# Mutating a minibinder against a 4'-phosphopantetheinyl transferase family protein

The target is a 4'-phosphopantetheinyl transferase family protein from Actinomyces.

Target sequence: MSAAVLGARAPTDGVLVSVASPERAVRACASVGLDRACLTPEERGRMLRLVRQEDRSTYLAAHLLARFVTGLRTGLRPTDLCYKQCCPECRGRDHGAPWIESFSGRRFEVSVSHTAGLVAAVAGHAWIDVEAVASCAGPMAGALTNADEDEALRRPDPALARARCWTIKESLVKQGVLGLDDACRWSAGPLDGDLVRISCGAHTRCCAFLRTPPGYAGAISLSSPTPTDIEELNL

Starting binder sequence: MTEEERREIFRKILELLRRMGLDEENGVSIEYRDNELIMNLPSDLEIPPEFEKLFEEFFELFMELDDSLERELERRREEGGGRRR

The two are predicted to dock like this:
């Protein structure tokens, strides 16, 4: 994606999401000037503490992708954006809920997720999770309801269906509406199409499945029971 | 980049760590072996302001070496990527 393509794109008030391999994410980000020079000191420090090269590459790709999707959503130049985060419990700046901040101090919500071989970011009022299906193959004791398990078994690929349900719940944990101990009390509706409603009593959230490469699952959650405009970038 | 060039970068990385006083007594270690760069850096380590420029230089060399190793591993997979005979 070139600078000319970015210049022709109009800002949006909707949700903008990208899912890609680390390599594709880095290439797309490089086309608009994003590279490791854009990282904050906090990001550089966190990156260096990752022991394995693969983890460092994935971290970089995800953090550049966060700037990329936010720039496209807002119309701001991606290189003028900084990834920030703050842990509300310990006040650390190298973990916690993130946001993108412009040079003028404006804050934009962003959510980032990554797993081996895949990175994802969403700009807008949404929370994202991606998982390798194989990582979800073991027992998810207490995480899914019986109804979720029964629904997954009715699908052509039960392992994928279970992983997809899990990504919905992880995105809600990230949003802060669901604790890990409470995941089994929220039930996803039938897993048809891309939109899913998940509920616990009177509380409901709208979620969406993402297009992912084979062997992965991904979802975003929205803050309301009603859908909004969601655009998935193809990098 | 050649292996000799990668080893020269690694030597520069070691010298920058030495100049910043970062060693095993601080919980800092770095190894370059088997086409991997392995780093341990404590989460509570603070870089004094007088070493900020050295730390930036260290980061850039670290990433340059890390990128070169990733490309070398990709190159070897492509050249030997099929089954051996």
């Amino acid at each position: 994606m070139s600078a000319a393509v970015l210049g022709a794109r109009a800002p949006t008030d909707g949700v903008l999401v990208s899912v890609a391999s680390p390599e594709r994410a880095v290439r797309a980000c490089a086309s608009v000037g994003l590279d490791r020079a854009c990282l904050t000191p906090e990001e550089r420090g966190r990156m260096l503490r990752l022991v394995r090269q693969e983890d460092r590459s994935t971290y970089l790709a995800a953090h550049l992708l966060a700037r990329f999707v936010t720039g496209l959503r807002t119309g701001l130049r991606p290189t003028d954006l900084c990834y920030k985060q703050c842990c509300p419990e310990c006040r650390g700046r190298d973990h916690g809920a993130p946001w993108i901040e412009s040079f003028s101090g404006r804050r934009f919500e962003v959510s980032v997720s990554h797993t081996a071989g895949l990175v994802a970011a969403v700009a807008g009022h949404a929370w994202i999770d991606v998982e390798a299906v194989a990582s979800c193959a073991g027992p998810m004791a207490g995480a899914l309801t019986n109804a979720d398990e029964d629904e997954a078994l009715r699908r052509p690929d039960p392992a994928l269906a279970r992983a997809r349900c899990w990504t919905i719940k992880e995105s809600l944990v990230k949003q802060g509406v669901l604790g890990l101990d409470d995941a089994c009390r929220w039930s996803a509706g039938p897993l048809d199409g891309d939109l899913v409603r998940i509920s616990c009593g009177a509380h409901t959230r709208c979620c969406a499945f993402l297009r992912t490469p084979p062997g992965y699952a991904g979802a975003i959650s929205l803050s309301s029971p009603t859908p909004t405009d969601i655009e998935e970038l193809n990098l | 980049m050649t292996e000799e060039e990668r080893r020269e970068i690694f030597r520069k990385i070691l010298e920058l760590l030495r100049r910043m006083g970062l060693d095993e007594e601080n919980g800092v270690s770095i190894e370059y072996r088997d086409n991997e760069l392995i780093m341990n850096l404590p989460s509570d380590l603070e870089i004094p302001p007088e070493f900020e420029k050295l730390f930036e230089e260290f980061f850039e060399l670290f990433m340059e070496l890390d990128d070169s190793l990733e490309r070398e591993l990709e190159r070897r997979r492509e050249e030997g990527g099929g089954r051996r005979r």

Every structure here is predicted, and every effect on binding is computed from those models rather than measured.

## Round 1: E36K and M63Y

The starting design is our first reference. E36K reverses a charge on the binder's second strand, where Glu36 has no consistent partner. M63Y enlarges Met63, which lies on the binder's second helix against target Arg36 and Met47.

Compared with the reference, the pair is predicted to bind far more weakly, and it is dropped. The binder can no longer be placed reliably. A rigid ring may not fit where flexible methionine does, but the two effects cannot be separated.

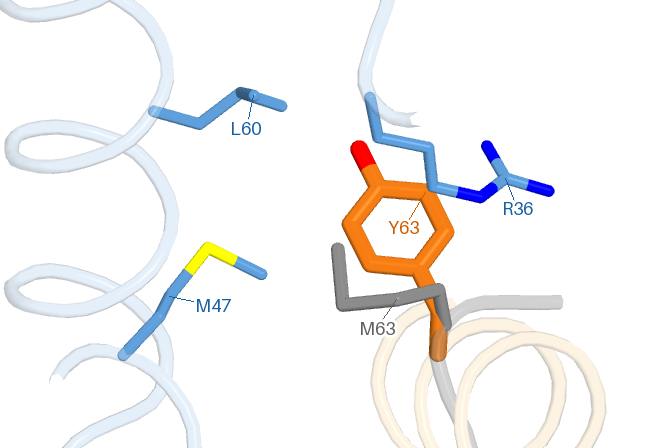
M63Y beside target Arg36, Met47 and Leu60, with the old side chain gray, the new one orange and target residues blue. Here and below, any dashes link polar atoms that lie close in one sampled model; the text counts only contacts that most of the models share.

## Round 2: M39Y and D66R

M39Y replaces a strand methionine that grazes target Leu48 and Val51. D66R replaces a helix aspartate that rests against target Gln53 and forms a salt bridge with target Arg56.

Grafting both onto the reference greatly loosens its predicted grip, so neither is kept. No dependable binding arrangement emerges. Turning a salt bridge into two facing arginines is a plausible cause, though the tyrosine may contribute.

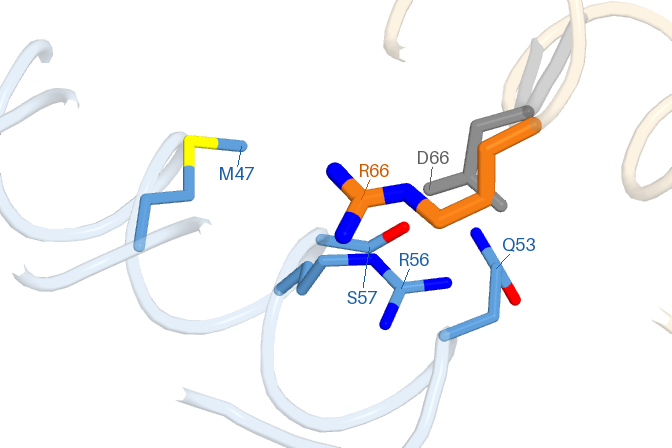
D66R laid onto the earlier design's pose, with target Met47, Gln53, Arg56 and Ser57.

## Round 3: E70T

Binder Glu70, on the second helix, leans on target Gln53 and hydrogen-bonds to it, but also sits near the like charge of target Glu23. E70T makes it shorter and neutral.

The computed result is essentially unaltered binding, and the reference stands. Threonine keeps the hydrogen bond. Binder Glu74 gains contact with target Glu23, while binder Phe59 loses target Met47. Any relief from repulsion may be offset by lost packing.

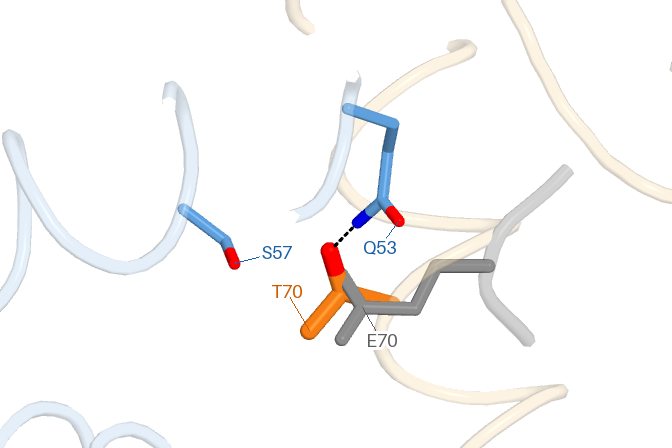
E70T with target Gln53 and Ser57.

## Round 4: E70G

E70G removes the same glutamate side chain altogether from its place beside target Gln53 and Glu23.

Against the reference, predicted binding is stronger, and this variant becomes the reference. Gly70 only brushes target Gln53. Losing the negative charge may help, yet threonine loses it too without benefit. Perhaps having no side chain lets the helix settle more comfortably, despite glycine's usual cost to helix stability. The contacts leave this open.

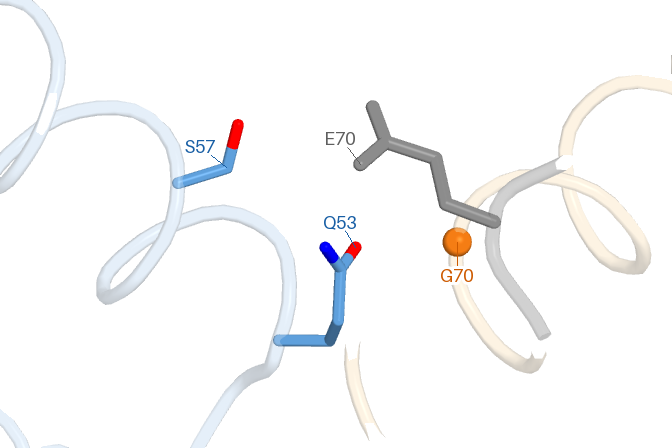
E70G with target Gln53 and Ser57.

## Round 5: F62L

Binder Phe62 reaches from the second helix to target Leu48 and Arg56. F62L keeps it hydrophobic but reduces its size.

Adding F62L improves the modelled grip, and it is carried forward. Leucine itself hardly reaches those residues, but the binder shifts. Its Leu37 and Met39 now form backbone-to-backbone hydrogen bonds with target Gln53 and Val51, respectively, and its Ile38 meets target Arg52. In exchange, binder Leu37, Leu41 and Phe58 lose their respective contacts with target Arg56, Arg49 and Leu48. The smaller side chain probably makes room for the strand to pair with the target's loop.

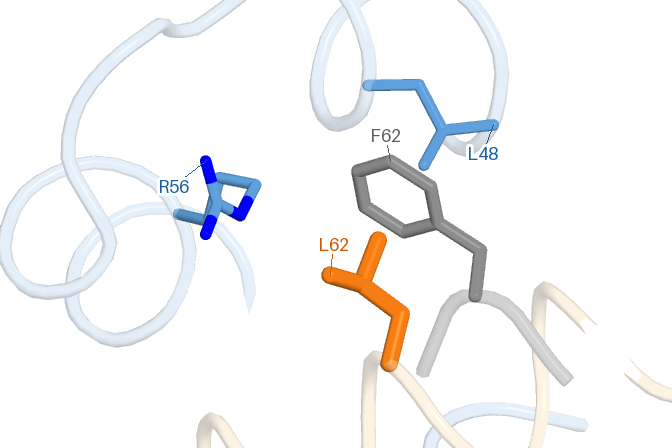
F62L with target Leu48 and Arg56.

## Round 6: D66P

D66P puts proline in the second helix. Binder Asp66 currently has a salt bridge to target Arg56, plus packing and a backbone hydrogen bond with target Gln53.

The calculation gives much weaker binding, and Asp66 stays. The variant finds no convincing position on the target. Proline lacks both the negative charge and the amide hydrogen a helix needs, so it likely harms pairing and shape together.

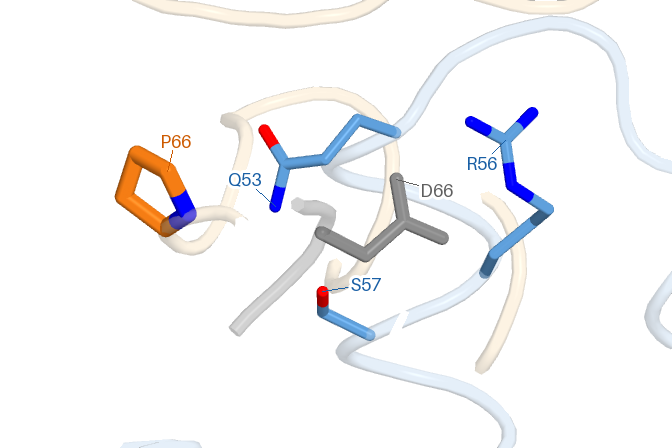
D66P laid onto the earlier design's pose, with target Gln53, Arg56 and Ser57.

## Round 7: F59Y and D67N

Both mutations lie on the second helix. F59Y adds a hydroxyl to a ring nestled among target Arg36, Arg44, Met47 and Leu48. D67N neutralizes an aspartate paired with target Arg36.

Relative to the reference, predicted binding is far weaker, and both are discarded. The complex is too uncertain to read contacts from. Burying a hydroxyl could be costly, as could losing the salt bridge, and this round cannot distinguish them.

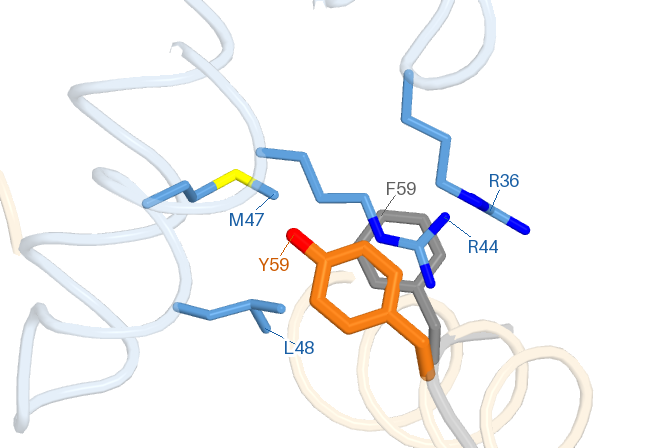
F59Y laid onto the earlier design's pose, with target Arg36, Arg44, Met47 and Leu48.

## Round 8: I38V

Binder Ile38, on the second strand, lies against target Arg52. I38V shortens it by one carbon.

This trim sharply loosens the predicted grip and is not kept. Valine has no stable target contact, and the binder moves. Its Met39 leaves target Arg56, its Asp66 loses the hydrogen bond to target Gln53, and its Asp67 parts from target Arg36. Isoleucine's extra reach seems to help position the whole binder.

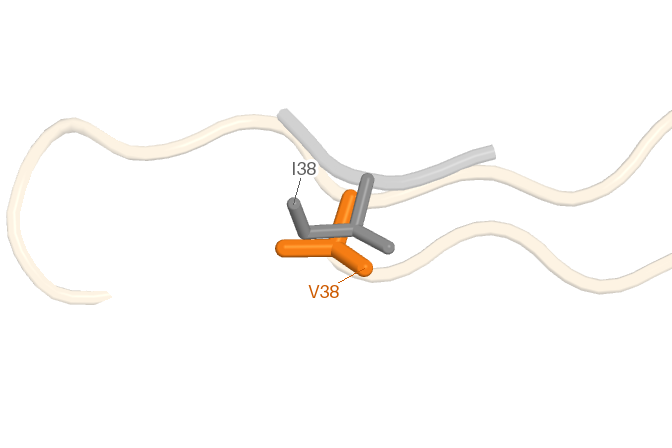
I38V, with the old binder laid onto the new pose.

## Round 9: L41P

L41P changes a binder leucine that touches target Leu48 from the loop after the second strand.

Computed binding is much weaker, so the reference is unchanged. No trustworthy placement is found. Proline probably gives up the hydrophobic contact while also constraining the backbone next to the paired strand.

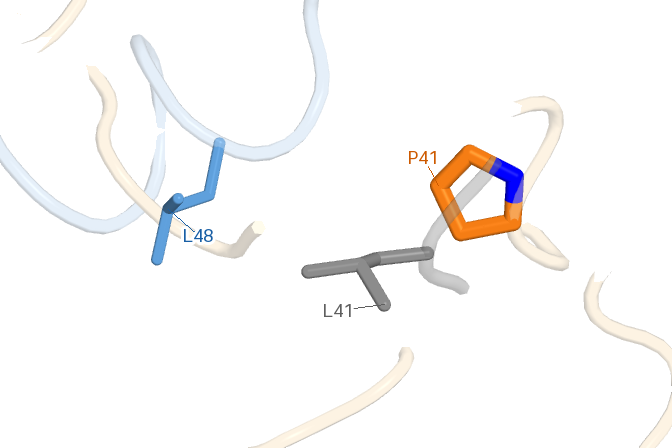
L41P laid onto the earlier design's pose, with target Leu48.

## Round 10: F59Q

F59Q swaps the binder's ring among target Arg36, Arg44, Met47 and Leu48 for a polar amide.

Set beside the reference, the variant is predicted to be far weaker, and Phe59 stays. The model cannot settle on a complex. Methionine, leucine and the carbon stems of arginines offer a greasy surface, which likely suits phenylalanine better than a more polar group. Round 7 is consistent with that reading.

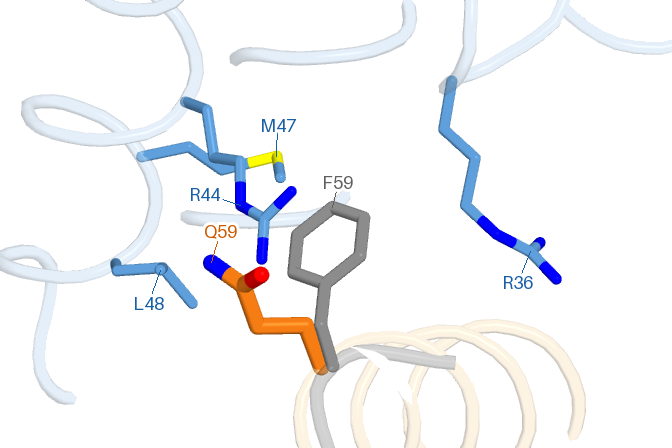
F59Q laid onto the earlier design's pose, with target Arg36, Arg44, Met47 and Leu48.

## Round 11: F55Y and D67A

On the second helix, F55Y adds a hydroxyl to a ring touching target Leu48, and D67A cuts back the aspartate bridged to target Arg36.

Grafting the pair onto the reference improves its predicted grip, and both are carried forward. Tyr55 only skims target Arg44 and Leu48, and Ala67 skims target Glu23. Farther along, binder Glu74 gains a hydrogen bond to the backbone of target Glu23. The helix may be seated a little differently, but this round alone credits neither mutation.

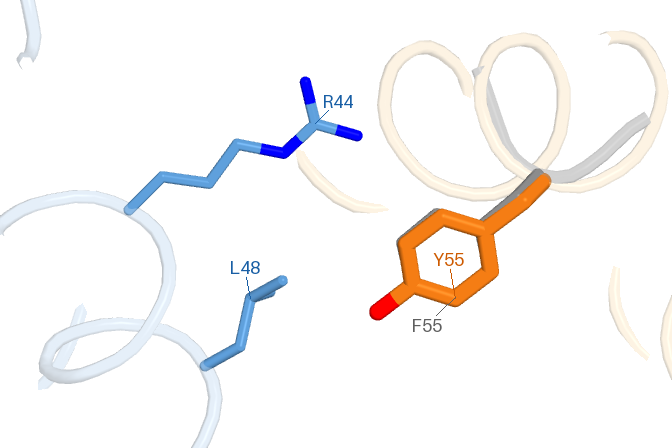
F55Y with target Arg44 and Leu48.

## Round 12: Y55F

Y55F takes the hydroxyl back off binder Tyr55, near target Arg44 and Leu48, while leaving Ala67 in place.

The prediction is much weaker binding, so tyrosine is retained. The binder shifts, its Phe55 has no lasting contact, and its Phe59 loses target Arg36. This reversal isolates the hydroxyl, which matters at least alongside Ala67. It may steady the binder's orientation, though its light contacts do not show how.

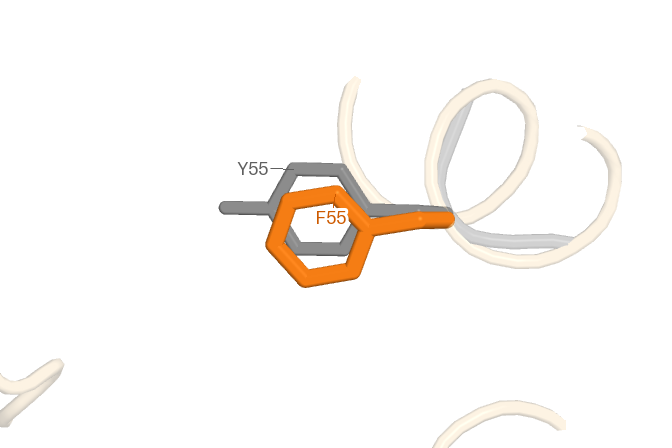
Y55F, with the old binder laid onto the new pose.

## Round 13: E74D

Binder Glu74, late in the second helix, lies against target Glu23 and hydrogen-bonds to that residue's backbone and to target Ser21. E74D keeps the charge on a shorter arm.

Versus the reference, modelled binding is far weaker, and the mutation is dropped. The binder's location becomes uncertain. Charge alone appears insufficient: aspartate probably cannot reach the same hydrogen-bond partners.

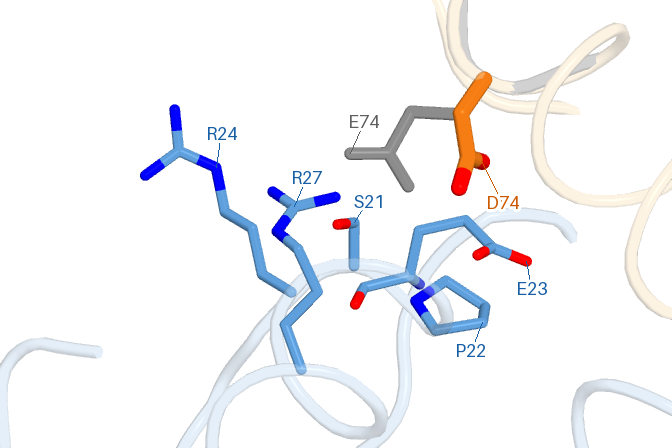
E74D laid onto the earlier design's pose, with target Ser21, Pro22, Glu23, Arg24 and Arg27.

## Round 14: E74K

E74K replaces the same glutamate, bonded to target Ser21 and Glu23, with a long, positive side chain.

Introducing it greatly loosens the expected grip, and Glu74 stays. Lysine still touches target Glu23 but makes neither hydrogen bond. Binder Leu37 gains a backbone hydrogen bond to target Arg56, while binder Phe59 and Leu73 lose target Arg36 and Glu54, respectively. Taken with E74D, this suggests a need for both length and a hydrogen-bond acceptor.

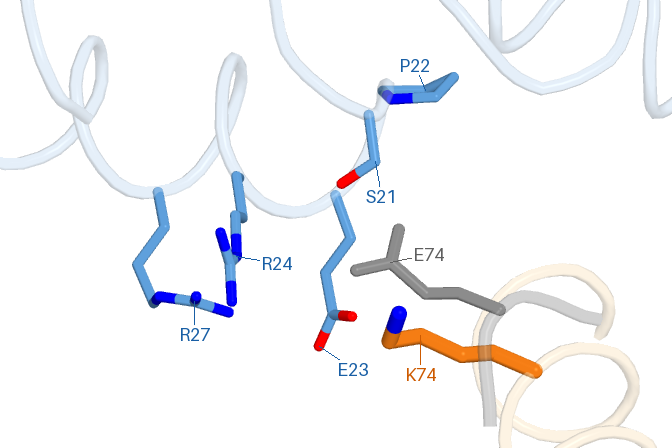
E74K with target Ser21, Pro22, Glu23, Arg24 and Arg27.

## Round 15: L37S

L37S places a small polar residue on the second strand, where binder Leu37 pairs backbone to backbone with target Gln53.

Binding is computed to be much weaker, and the reference holds. No reliable complex results. Serine could make the same backbone bond, so the cause is probably indirect: leucine may anchor the strand within the binder's own fold.

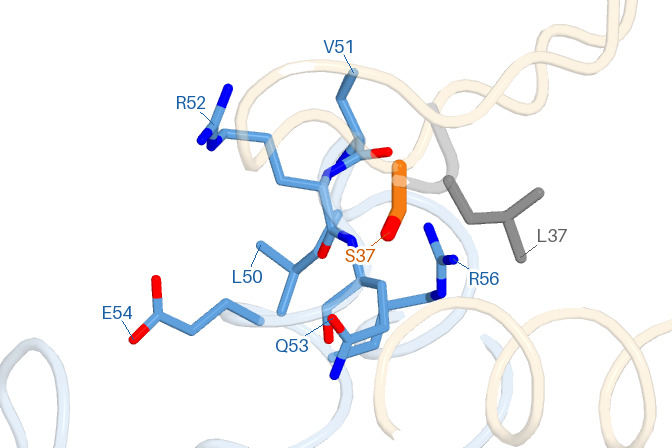
L37S laid onto the earlier design's pose, with target Leu50 through Glu54 and Arg56.

## Round 16: A67R

Binder Ala67, on the second helix, makes only glancing contact with target Glu23. A67R makes it large and positive.

Next to the reference, predicted binding is far weaker, so alanine remains. The variant has no well-defined bound position. Since aspartate here once paired with target Arg36, an arginine would plausibly crowd and repel that residue.

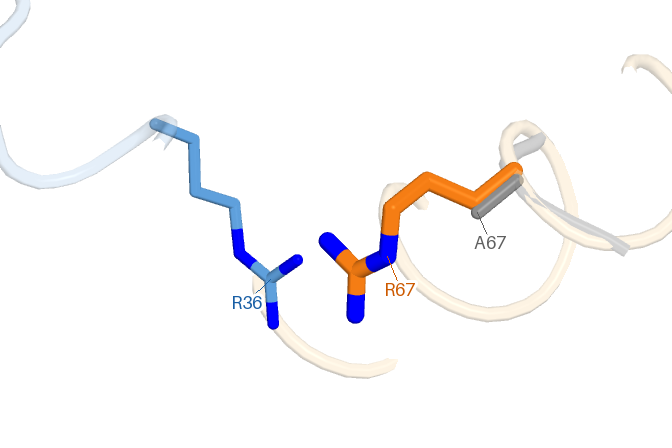
A67R laid onto the earlier design's pose, with target Arg36.

## Round 17: E36N

Binder Glu36, on the second strand, forms a salt bridge with target Arg52 in the current reference. E36N substitutes a shorter, neutral amide.

Grafting it on loosens the predicted grip by a wide margin, and it is not kept. Asn36 merely grazes target Gln53. Binder Leu37 gains a backbone hydrogen bond to target Arg56, but binder Glu56, Phe59 and Leu73 lose their respective links to target Arg44, Arg36 and Glu54. The salt bridge, absent at the start, now seems to help hold the wider interface in register.

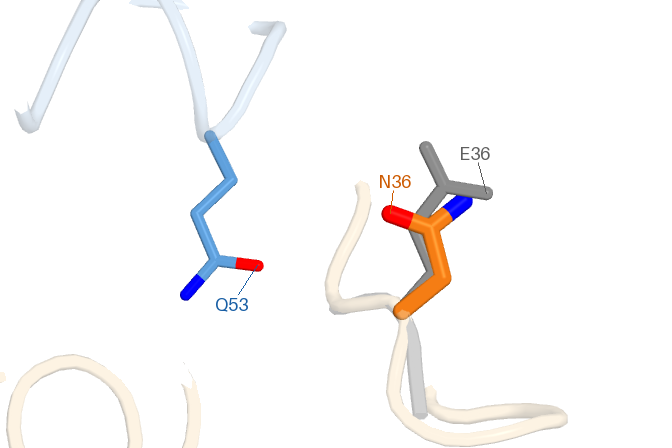
E36N, with the old binder laid onto the new pose and target Gln53 drawn.

## The design with F55Y, F62L, D67A and E70G

The best design is the reference established in round 11. It is predicted to bind far better than the start, and its interface is modelled with confidence.

Final binder sequence: MTEEERREIFRKILELLRRMGLDEENGVSIEYRDNELIMNLPSDLEIPPEFEKLYEEFFELLMELDASLGRELERRREEGGGRRR

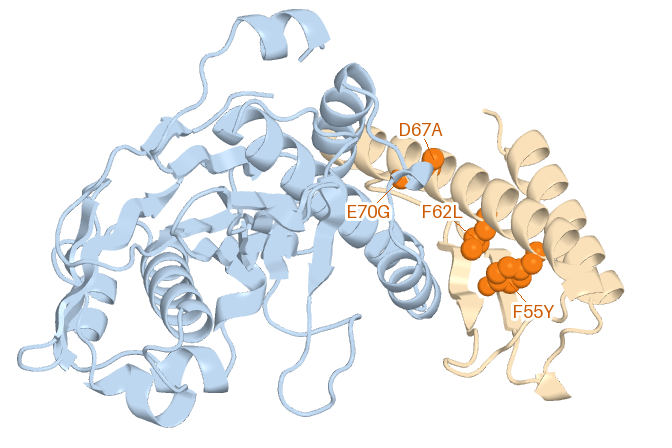
The whole final complex, target pale blue and binder pale orange, with side chains that differ from the start as orange spheres.

## What this target wants from a binder

The predictions favor a strand paired with the target's backbone at Val51 and Gln53, through binder Met39 and Leu37. Binder position 36 is best served by an acid and position 38 by isoleucine's full reach, both engaging target Arg52. Binder Leu41 adds hydrophobic cover for target Leu48, and leucine in place of phenylalanine at binder position 62 appears to let the strand dock.

Along the helix, the models favor a nonpolar center, with binder Phe59 and Met63 over the patch around target Met47. Around it, binder Glu56, Glu60 and Asp66 pair with target Arg44, Arg36 and Arg56, and binder Arg77 with target Glu54, although of these four only Asp66 is probed by mutation. Binder Glu74 supplies a long hydrogen-bond acceptor for target Ser21 and the Glu23 backbone. Glycine is preferred at binder position 70, and tyrosine at 55 when alanine occupies 67.

The predictions disfavor proline at binder positions 41 and 66, a polar replacement at 37 or 59, positive charge at 67 or 74, and the shorter side chains tried at 36, 38 and 74. Even one carbon or one hydroxyl can change how the whole binder is predicted to sit.